Substitutions in a nanobody designed against TonB

The target is the energy transducer TonB from Desulfovibrio: MENYIHNFMETVRQYWAFASPQGESMACTIDVDVSPDGEIVAYKLIKSSGNKYFDNSALNALVRTQRSGVRLPPPEPLPKGLTIIFNLPKSSRR

The starting nanobody, numbered sequentially along its chain, is: QVQLVESGGGLVQAGGSLRLSCAASGRTDDIFAMGWFRQAPGKEREIVGAIFSLDDIIYYADSVRGRVTISRDYAQNTVYLQMNSLKPEDTAVYYCAAGDIGLRLSLKSAEDWDYWGQGTQVTVSS

Co-folded model of the target and the binder:
Amino acid sequence: MENYIHNFMETVRQYWAFASPQGESMACTIDVDVSPDGEIVAYKLIKSSGNKYFDNSALNALVRTQRSGVRLPPPEPLPKGLTIIFNLPKSSRR
Amino acid sequence: QVQLVESGGGLVQAGGSLRLSCAASGRTDDIFAMGWFRQAPGKEREIVGAIFSLDDIIYYADSVRGRVTISRDYAQNTVYLQMNSLKPEDTAVYYCAAGDIGLRLSLKSAEDWDYWGQGTQVTVSS
Repeated sequence: MENYIHNFMETVRQYWAFASPQGESMACTIDVDVSPDGEIVAYKLIKSSGNKYFDNSALNALVRTQRSGVRLPPPEPLPKGLTIIFNLPKSSRR
Repeated sequence: QVQLVESGGGLVQAGGSLRLSCAASGRTDDIFAMGWFRQAPGKEREIVGAIFSLDDIIYYADSVRGRVTISRDYAQNTVYLQMNSLKPEDTAVYYCAAGDIGLRLSLKSAEDWDYWGQGTQVTVSS
């Protein structure tokens, strides 16, 4: 399950674009419903970042992932869906 | 607190074209998605397509793919559905719907869309 969630986020991140004007970190939390065949079928923004453009960009990444036709079947049924945190990282060093 | 008004329905011959409009008014700042649904007699309401805010990402249902175009006028808060090559099976009441960014939205089901218009009839004769 954790490997699936990481792969799901890496896939969605390919469709996510947003730039912070001040470089501050932002985050929003979205519940995502995924069908047994791996299609994103619904979402709910459950915690706003406080920035509507950030929140919109995160939701658009989910819509673009769904629209692309990519399917990521979960290893187990997800009756409660996935809870996804979209973080805007600061310039970080690894 | 969002009102949606459809227009442009009517009777059209098979193979013809029709353009539907949906004007949104009221508190529209938080609308993330606007979409078109249709309901034929005796059937469940089904998605036709949707347009998503800011990037104008567009989704079309497979049953209409290649025959319809969705567009948006942000200045007028209006979404259009251009339908071409109409078939008798396209006969339905067409509904405009909108989804609030802060509420749940189902990308394929009518149940979770927050605001609805009253509908406009489209009838395609053979």

All structures and outcomes here come from computation, and none is measured in an assay.

Round 1 combines p.Leu54Ser and p.Ile58Gln in the binder's CDR2 loop with p.Arg104Tyr in CDR3. Leu54 rests against target Tyr53 and Asn56, the Ile58 backbone hydrogen-bonds to target Arg67, and Arg104 forms a salt bridge with target Asp33 while lying against Lys44. The variant ranks far worse than the starting design, which remains the incumbent, or best design so far. No reliable binding arrangement is predicted. Losing the salt bridge may contribute, but the three effects cannot be separated.

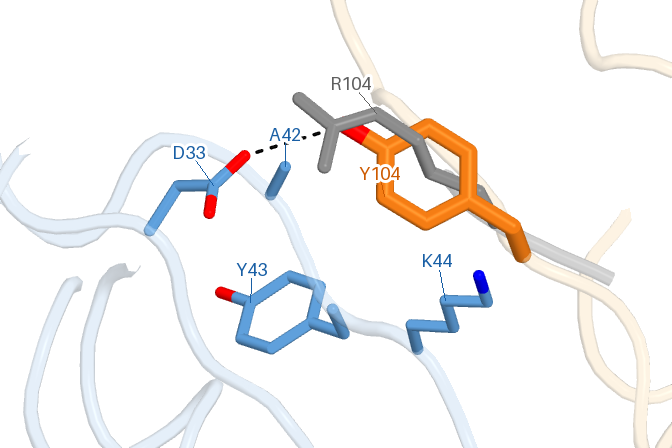
The p.Arg104Tyr site is shown near target Asp33 and Lys44, with the old side chain gray, the new one orange and target residues blue. These views use one predicted model apiece and draw its polar contacts as dashes; the discussion ignores those that don't recur across predictions.

Round 2 tests p.Leu105Glu in CDR3. Leu105 pairs backbone to backbone with Tyr43, on a target strand, and also packs against that residue. The change is computed to be strongly unfavorable, leaving the complex without a dependable model. A charged carboxylate is probably a poor replacement for a hydrocarbon lying against a tyrosine.

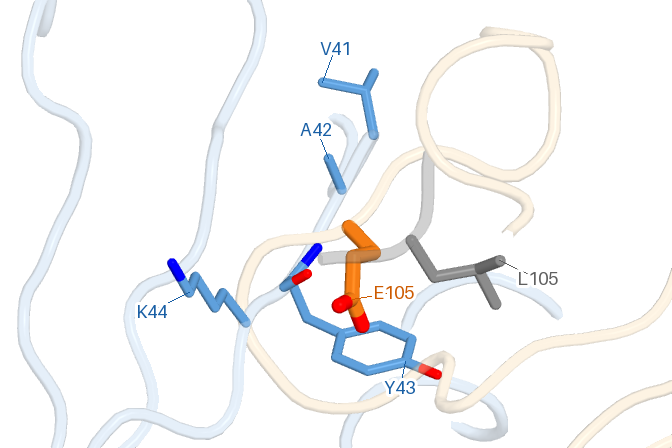
The p.Leu105Glu variant is overlaid on the incumbent's pose beside target Val41 to Lys44.

Round 3 joins p.Ile57Val in CDR2 to p.Leu103Lys and p.Leu107Ile in CDR3. Ile57 lies against Asn60, Val63 and Arg64 of the target helix, and Leu103 grazes target Tyr43 and Lys44. Leu107 shares a backbone hydrogen bond with target Val41 and contacts Val41, Tyr43 and Gln66. This variant ranks far better and becomes the incumbent.

Val57 and Lys103 keep their predecessors' contacts, whereas Ile107 retains only Tyr43. Binder Ser106 now hydrogen-bonds to the target Val41 backbone, and both it and Arg104 reach target Ala42, while binder Phe32 leaves Tyr43. CDR3 may sit better along the strand, although no single substitution can be credited.

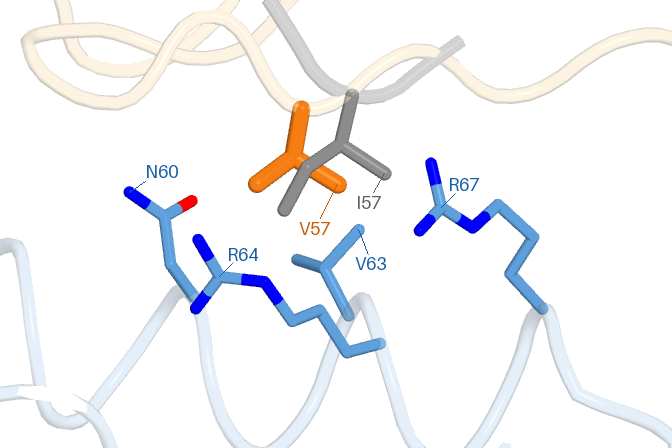
The p.Ile57Val site is shown with target Asn60, Val63, Arg64 and Arg67.

Round 4 makes p.Arg104Trp, replacing the arginine that pairs with target Asp33 and touches Ala42 and Lys44. The design ranks worse and is set aside. Tryptophan spreads over target Asp31, Val32, Ala42, Tyr43 and Lys44, but the salt bridge is gone. Binder Phe32 and Asp55 also lose target Asn60, and Ser106 loses Ala42. Broader packing apparently does not make up for the charge pair and these other contacts.

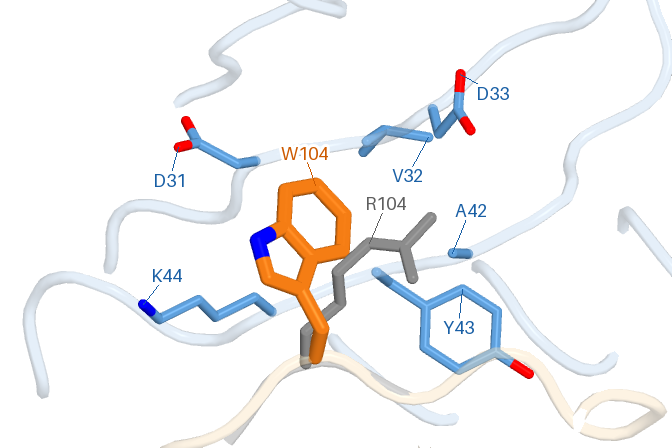
The p.Arg104Trp site is shown with target Asp31 to Asp33 and Ala42 to Lys44.

Round 5 brings together p.Ser53Glu, p.Leu54Gly and p.Arg104Phe. In CDR2, the Ser53 backbone hydrogen-bonds to target Asn60 and Leu54 covers target Tyr53 and Asn56, while Arg104 holds its salt bridge. The set is computed to be highly unfavorable, and the binder's placement becomes uncertain. Phenylalanine cannot pair with target Asp33, and glutamate may crowd the helix, but neither explanation is isolated.

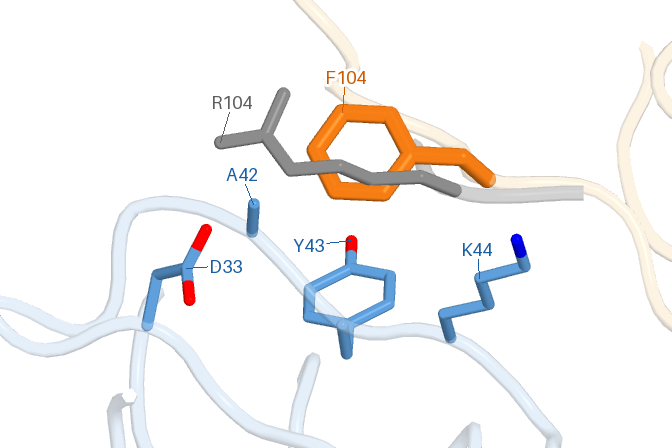
The p.Arg104Phe site is shown beside target Asp33, Ala42, Tyr43 and Lys44.

Round 6 tries p.Ile58Thr, at a residue that meets target Arg67 through a backbone hydrogen bond. The ranking is essentially unchanged, and the incumbent stays. Threonine preserves the bond, though binder Phe32 loses contact with target Asn60. A main-chain interaction plausibly tolerates the exchange of one β-branched side chain for another.

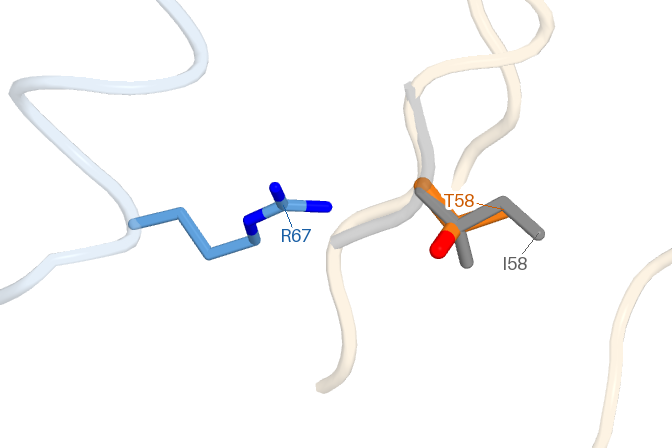
The p.Ile58Thr site is shown with target Arg67.

Round 7 combines p.Leu54Tyr, p.Arg104Ile and p.Ser106Gly. Leu54 adjoins target Tyr53 and Asn56, Arg104 pairs with target Asp33, and Ser106 bonds to the target Val41 backbone and touches Ala42. The variant ranks much worse, with no trustworthy predicted complex. Removing two polar side chains that hold CDR3 to the strands could account for this, as could the added bulk at position 54.

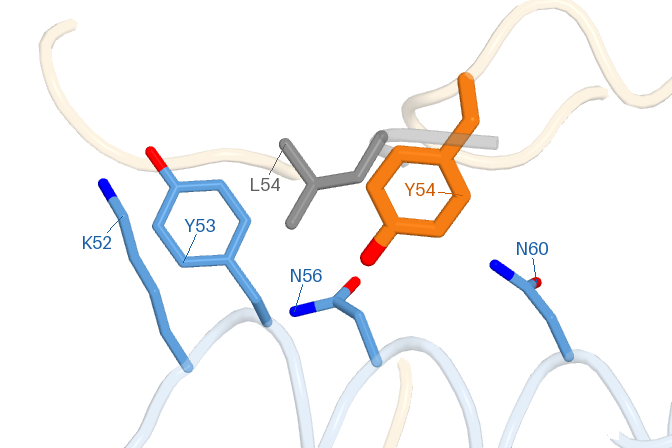
The p.Leu54Tyr variant is overlaid on the incumbent's pose near target Tyr53, Asn56 and Asn60.

Round 8 applies p.Phe32Ile, p.Ser53Glu and p.Arg104Asn. Phe32, in CDR1, rests on target Leu59, Asn60 and Val63; Ser53 bonds to the same Asn60, and Arg104 to target Asp33. The computed effect is strongly unfavorable, and no clear docking emerges. Asparagine is polar but short and uncharged, so it cannot reproduce the salt bridge. The two changes facing the helix may matter as much.

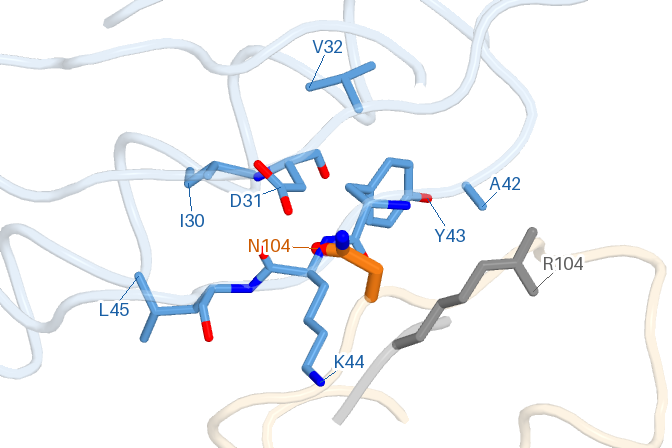
The p.Arg104Asn variant is overlaid on the incumbent's pose near target Ile30 to Val32 and Ala42 to Leu45.

Round 9 introduces p.Leu105Trp, where leucine both packs against target Tyr43 and pairs with its backbone. It ranks far below the incumbent and yields no reliable arrangement. Since glutamate and tryptophan each fare badly alone, the site seems to need suitable size and shape as well as nonpolar character. A large indole may obstruct the backbone pairing.

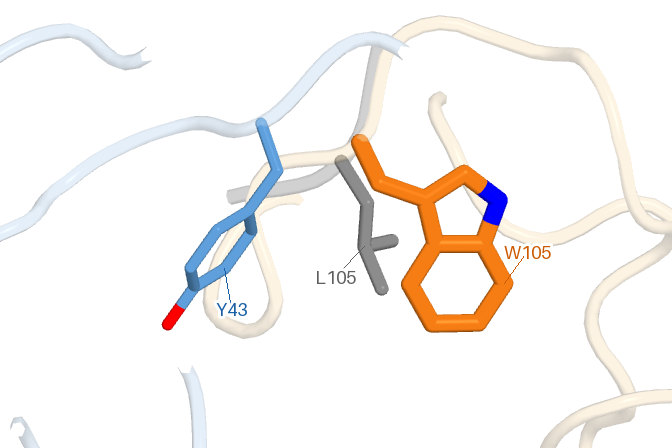
The p.Leu105Trp site is shown with target Tyr43.

Round 10 makes p.Ser106Asn, replacing the serine that hydrogen-bonds to the target Val41 backbone and contacts Ala42. The substitution is computed to be favorable and is carried forward. Asparagine gives up both interactions and instead lies against Val41. Binder Phe32 regains target Tyr43 while losing Asn60 and Val63. These contacts do not readily explain the gain, but they suggest that the serine's hydrogen bond is dispensable.

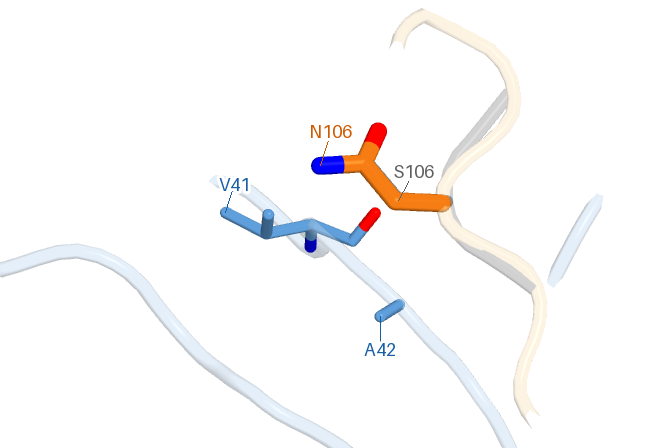
The p.Ser106Asn site is shown with target Val41 and Ala42.

Round 11 repeats p.Ile58Thr on the new incumbent, whose Ile58 backbone still bonds to target Arg67. The two designs rank about equally, so isoleucine stays. The bond again survives, supporting the inference that the main chain does the work here.

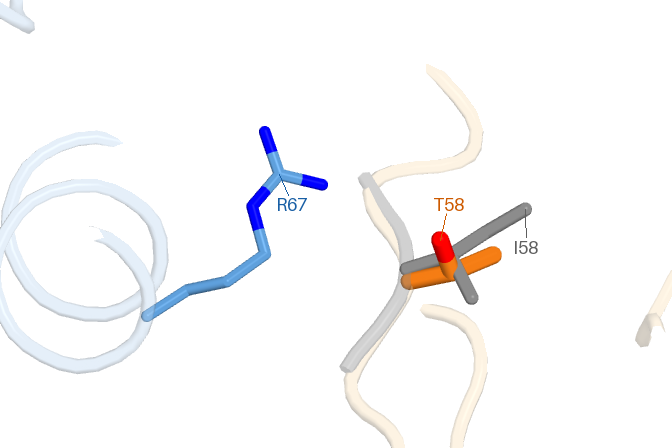
The p.Ile58Thr site is drawn beside target Arg67.

Round 12 combines p.Phe32Tyr, p.Leu54Gly and p.Lys108His. Phe32 contacts target Tyr43 and Leu59, and Leu54 contacts target Tyr53 and Asn56. Lys108, in CDR3, initially paired with target Glu39 but by now has no persistent partner. The variant ranks better and becomes the incumbent.

Tyr32 lies against target Asn56 and Leu59 and hydrogen-bonds to both the backbone and the side chain of Asn60. Gly54 only brushes Asn56 and Asn60, and His108 makes no lasting contact. The binder Asp29 backbone gains a bond to target Lys52, while Ile107 loses its packing with Tyr43. The tyrosine hydroxyl is a plausible source of the gain, perhaps given room by glycine, but neither is tested alone. The result also suggests that losing Leu54 does not by itself explain rounds 1 and 5.

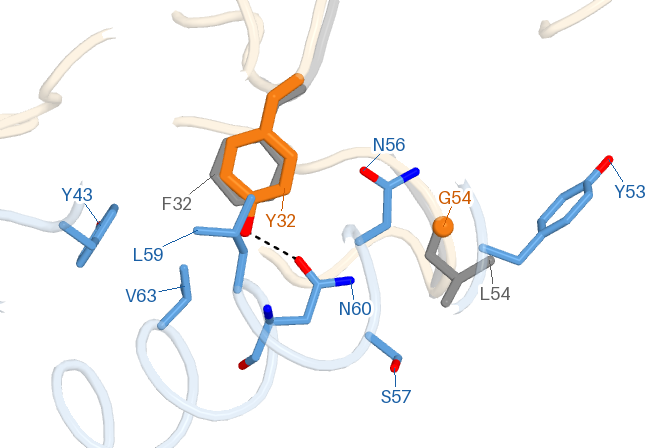
The p.Phe32Tyr and p.Leu54Gly sites are shown with target Tyr43, Tyr53, Asn56, Leu59 and Asn60.

Round 13 alters CDR3 with p.Ile101Leu, p.Arg104Trp and p.Asp114Gln. Ile101 sits against target Leu45 and Leu59, Arg104 pairs with target Asp33, and Asp114 has no stable target contact. The combination is computed to be highly unfavorable, with no dependable placement. Trp104 alone cost less in round 4, so the other substitutions or the changed background probably add to the penalty.

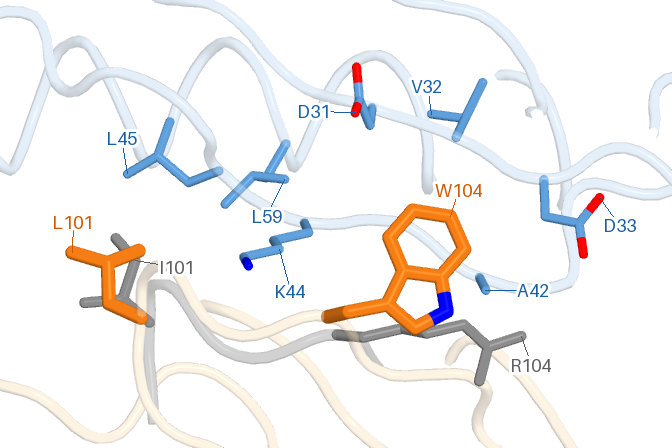
The p.Arg104Trp and p.Ile101Leu sites are shown near target Asp33, Lys44, Leu45 and Leu59.

Round 14 tests p.Ile101His, p.Gly102Lys and p.Leu105Ile. Ile101 contacts target Leu45 and Leu59, Gly102 skims target Lys44 and Leu45, and Leu105 pairs with target Tyr43. The design ranks far worse, and its binding mode is unresolved. Possible causes include a polar ring between two leucines, a positive charge near Lys44 and altered branching at position 105.

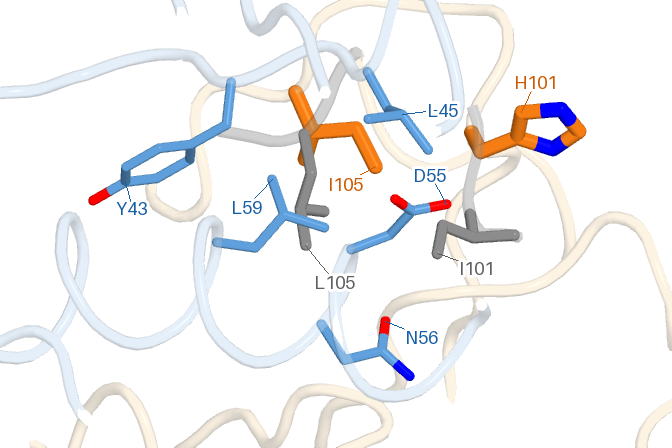
The p.Ile101His and p.Leu105Ile sites are shown with target Tyr43, Leu45 and Leu59.

Round 15 groups p.Ser53Val, p.Asp55Met and p.Ile101His. The Ser53 backbone bonds to target Asn60, Asp55 in CDR2 forms a salt bridge with target Arg64, and Ile101 meets the two target leucines. Together the changes are computed to be strongly unfavorable, giving no convincing complex. Methionine removes a charge pair while histidine makes a nonpolar contact more polar, and either could be costly.

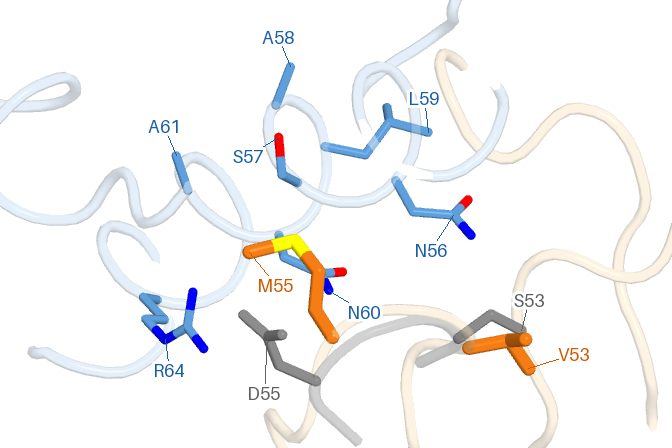
The variant with p.Asp55Met and p.Ser53Val is overlaid on the incumbent's pose near target Asn60 and Arg64.

Round 16 makes p.Tyr59Val, p.Arg104Leu and p.Ile107Ser. Tyr59, in CDR2, leans on target Arg67, Arg104 pairs with target Asp33, and Ile107 lightly touches target Val41, Tyr43 and Gln66. The variant ranks much worse and cannot be placed reliably. The missing salt bridge is again a candidate, though two smaller side chains may also reduce packing.

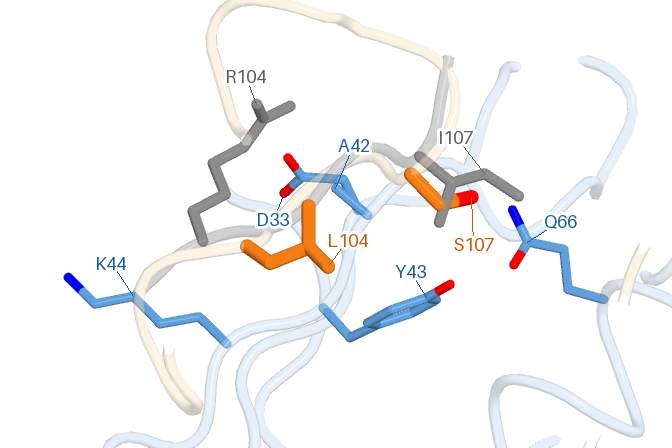
The variant with p.Arg104Leu and p.Ile107Ser is overlaid on the incumbent's pose near target Asp33, Tyr43 and Gln66.

Round 17 combines p.Asp30Gln, p.Ser53His and p.Ile101Trp. Asp30, in CDR1, forms a salt bridge with target Lys52, Ser53 bonds to target Asn60, and Ile101 contacts target Leu45 and Leu59. The computed outcome is highly unfavorable, with the binder's position left uncertain. A lost charge pair and two bulkier residues at the interface are all plausible causes.

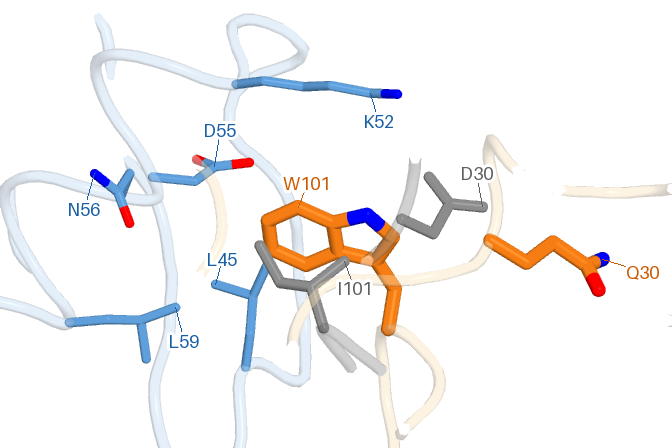
The p.Ile101Trp and p.Asp30Gln sites are shown with target Leu45, Lys52 and Leu59.

The best design is the round 12 incumbent, which ranks far better than the start and has a confidently predicted interface. It carries p.Phe32Tyr, p.Leu54Gly, p.Ile57Val, p.Leu103Lys, p.Ser106Asn, p.Leu107Ile and p.Lys108His, giving this sequence: QVQLVESGGGLVQAGGSLRLSCAASGRTDDIYAMGWFRQAPGKEREIVGAIFSGDDVIYYADSVRGRVTISRDYAQNTVYLQMNSLKPEDTAVYYCAAGDIGKRLNIHSAEDWDYWGQGTQVTVSS

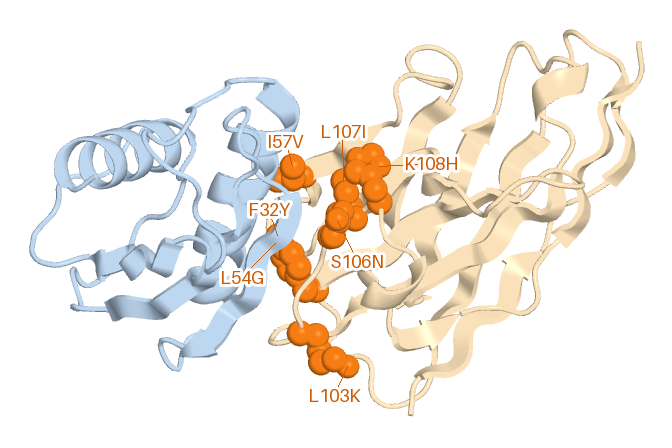
The final complex is shown with the target pale blue, the binder pale orange and side chains that differ from the start as orange spheres.

The predictions favor a binder that engages both the target's strands and its helix. Along the strands, they favor Leu105 against target Tyr43 with its backbone pairing intact, Arg104 opposite target Asp33, and asparagine over serine at position 106 beside target Val41. These preferences rest on single substitutions, which argue against glutamate or tryptophan at 105 and tryptophan at 104. Every variant lacking Arg104 ranks worse.

Along the helix, the favored design offers an aromatic hydrogen-bonding Tyr32 to target Asn60, nonpolar Phe52 and Val57 to target Val63, and acidic Asp30 and Asp55 to target Lys52 and Arg64. Binder Tyr59 rests on Arg67, while position 58 accepts isoleucine or threonine and position 54 can be as small as glycine. A small Ser53 and an aliphatic Ile101, the latter against target Leu45 and Leu59, appear worth keeping. Replacing them, or removing either acidic partner, always accompanies a large predicted loss, although those changes are only tested in combination.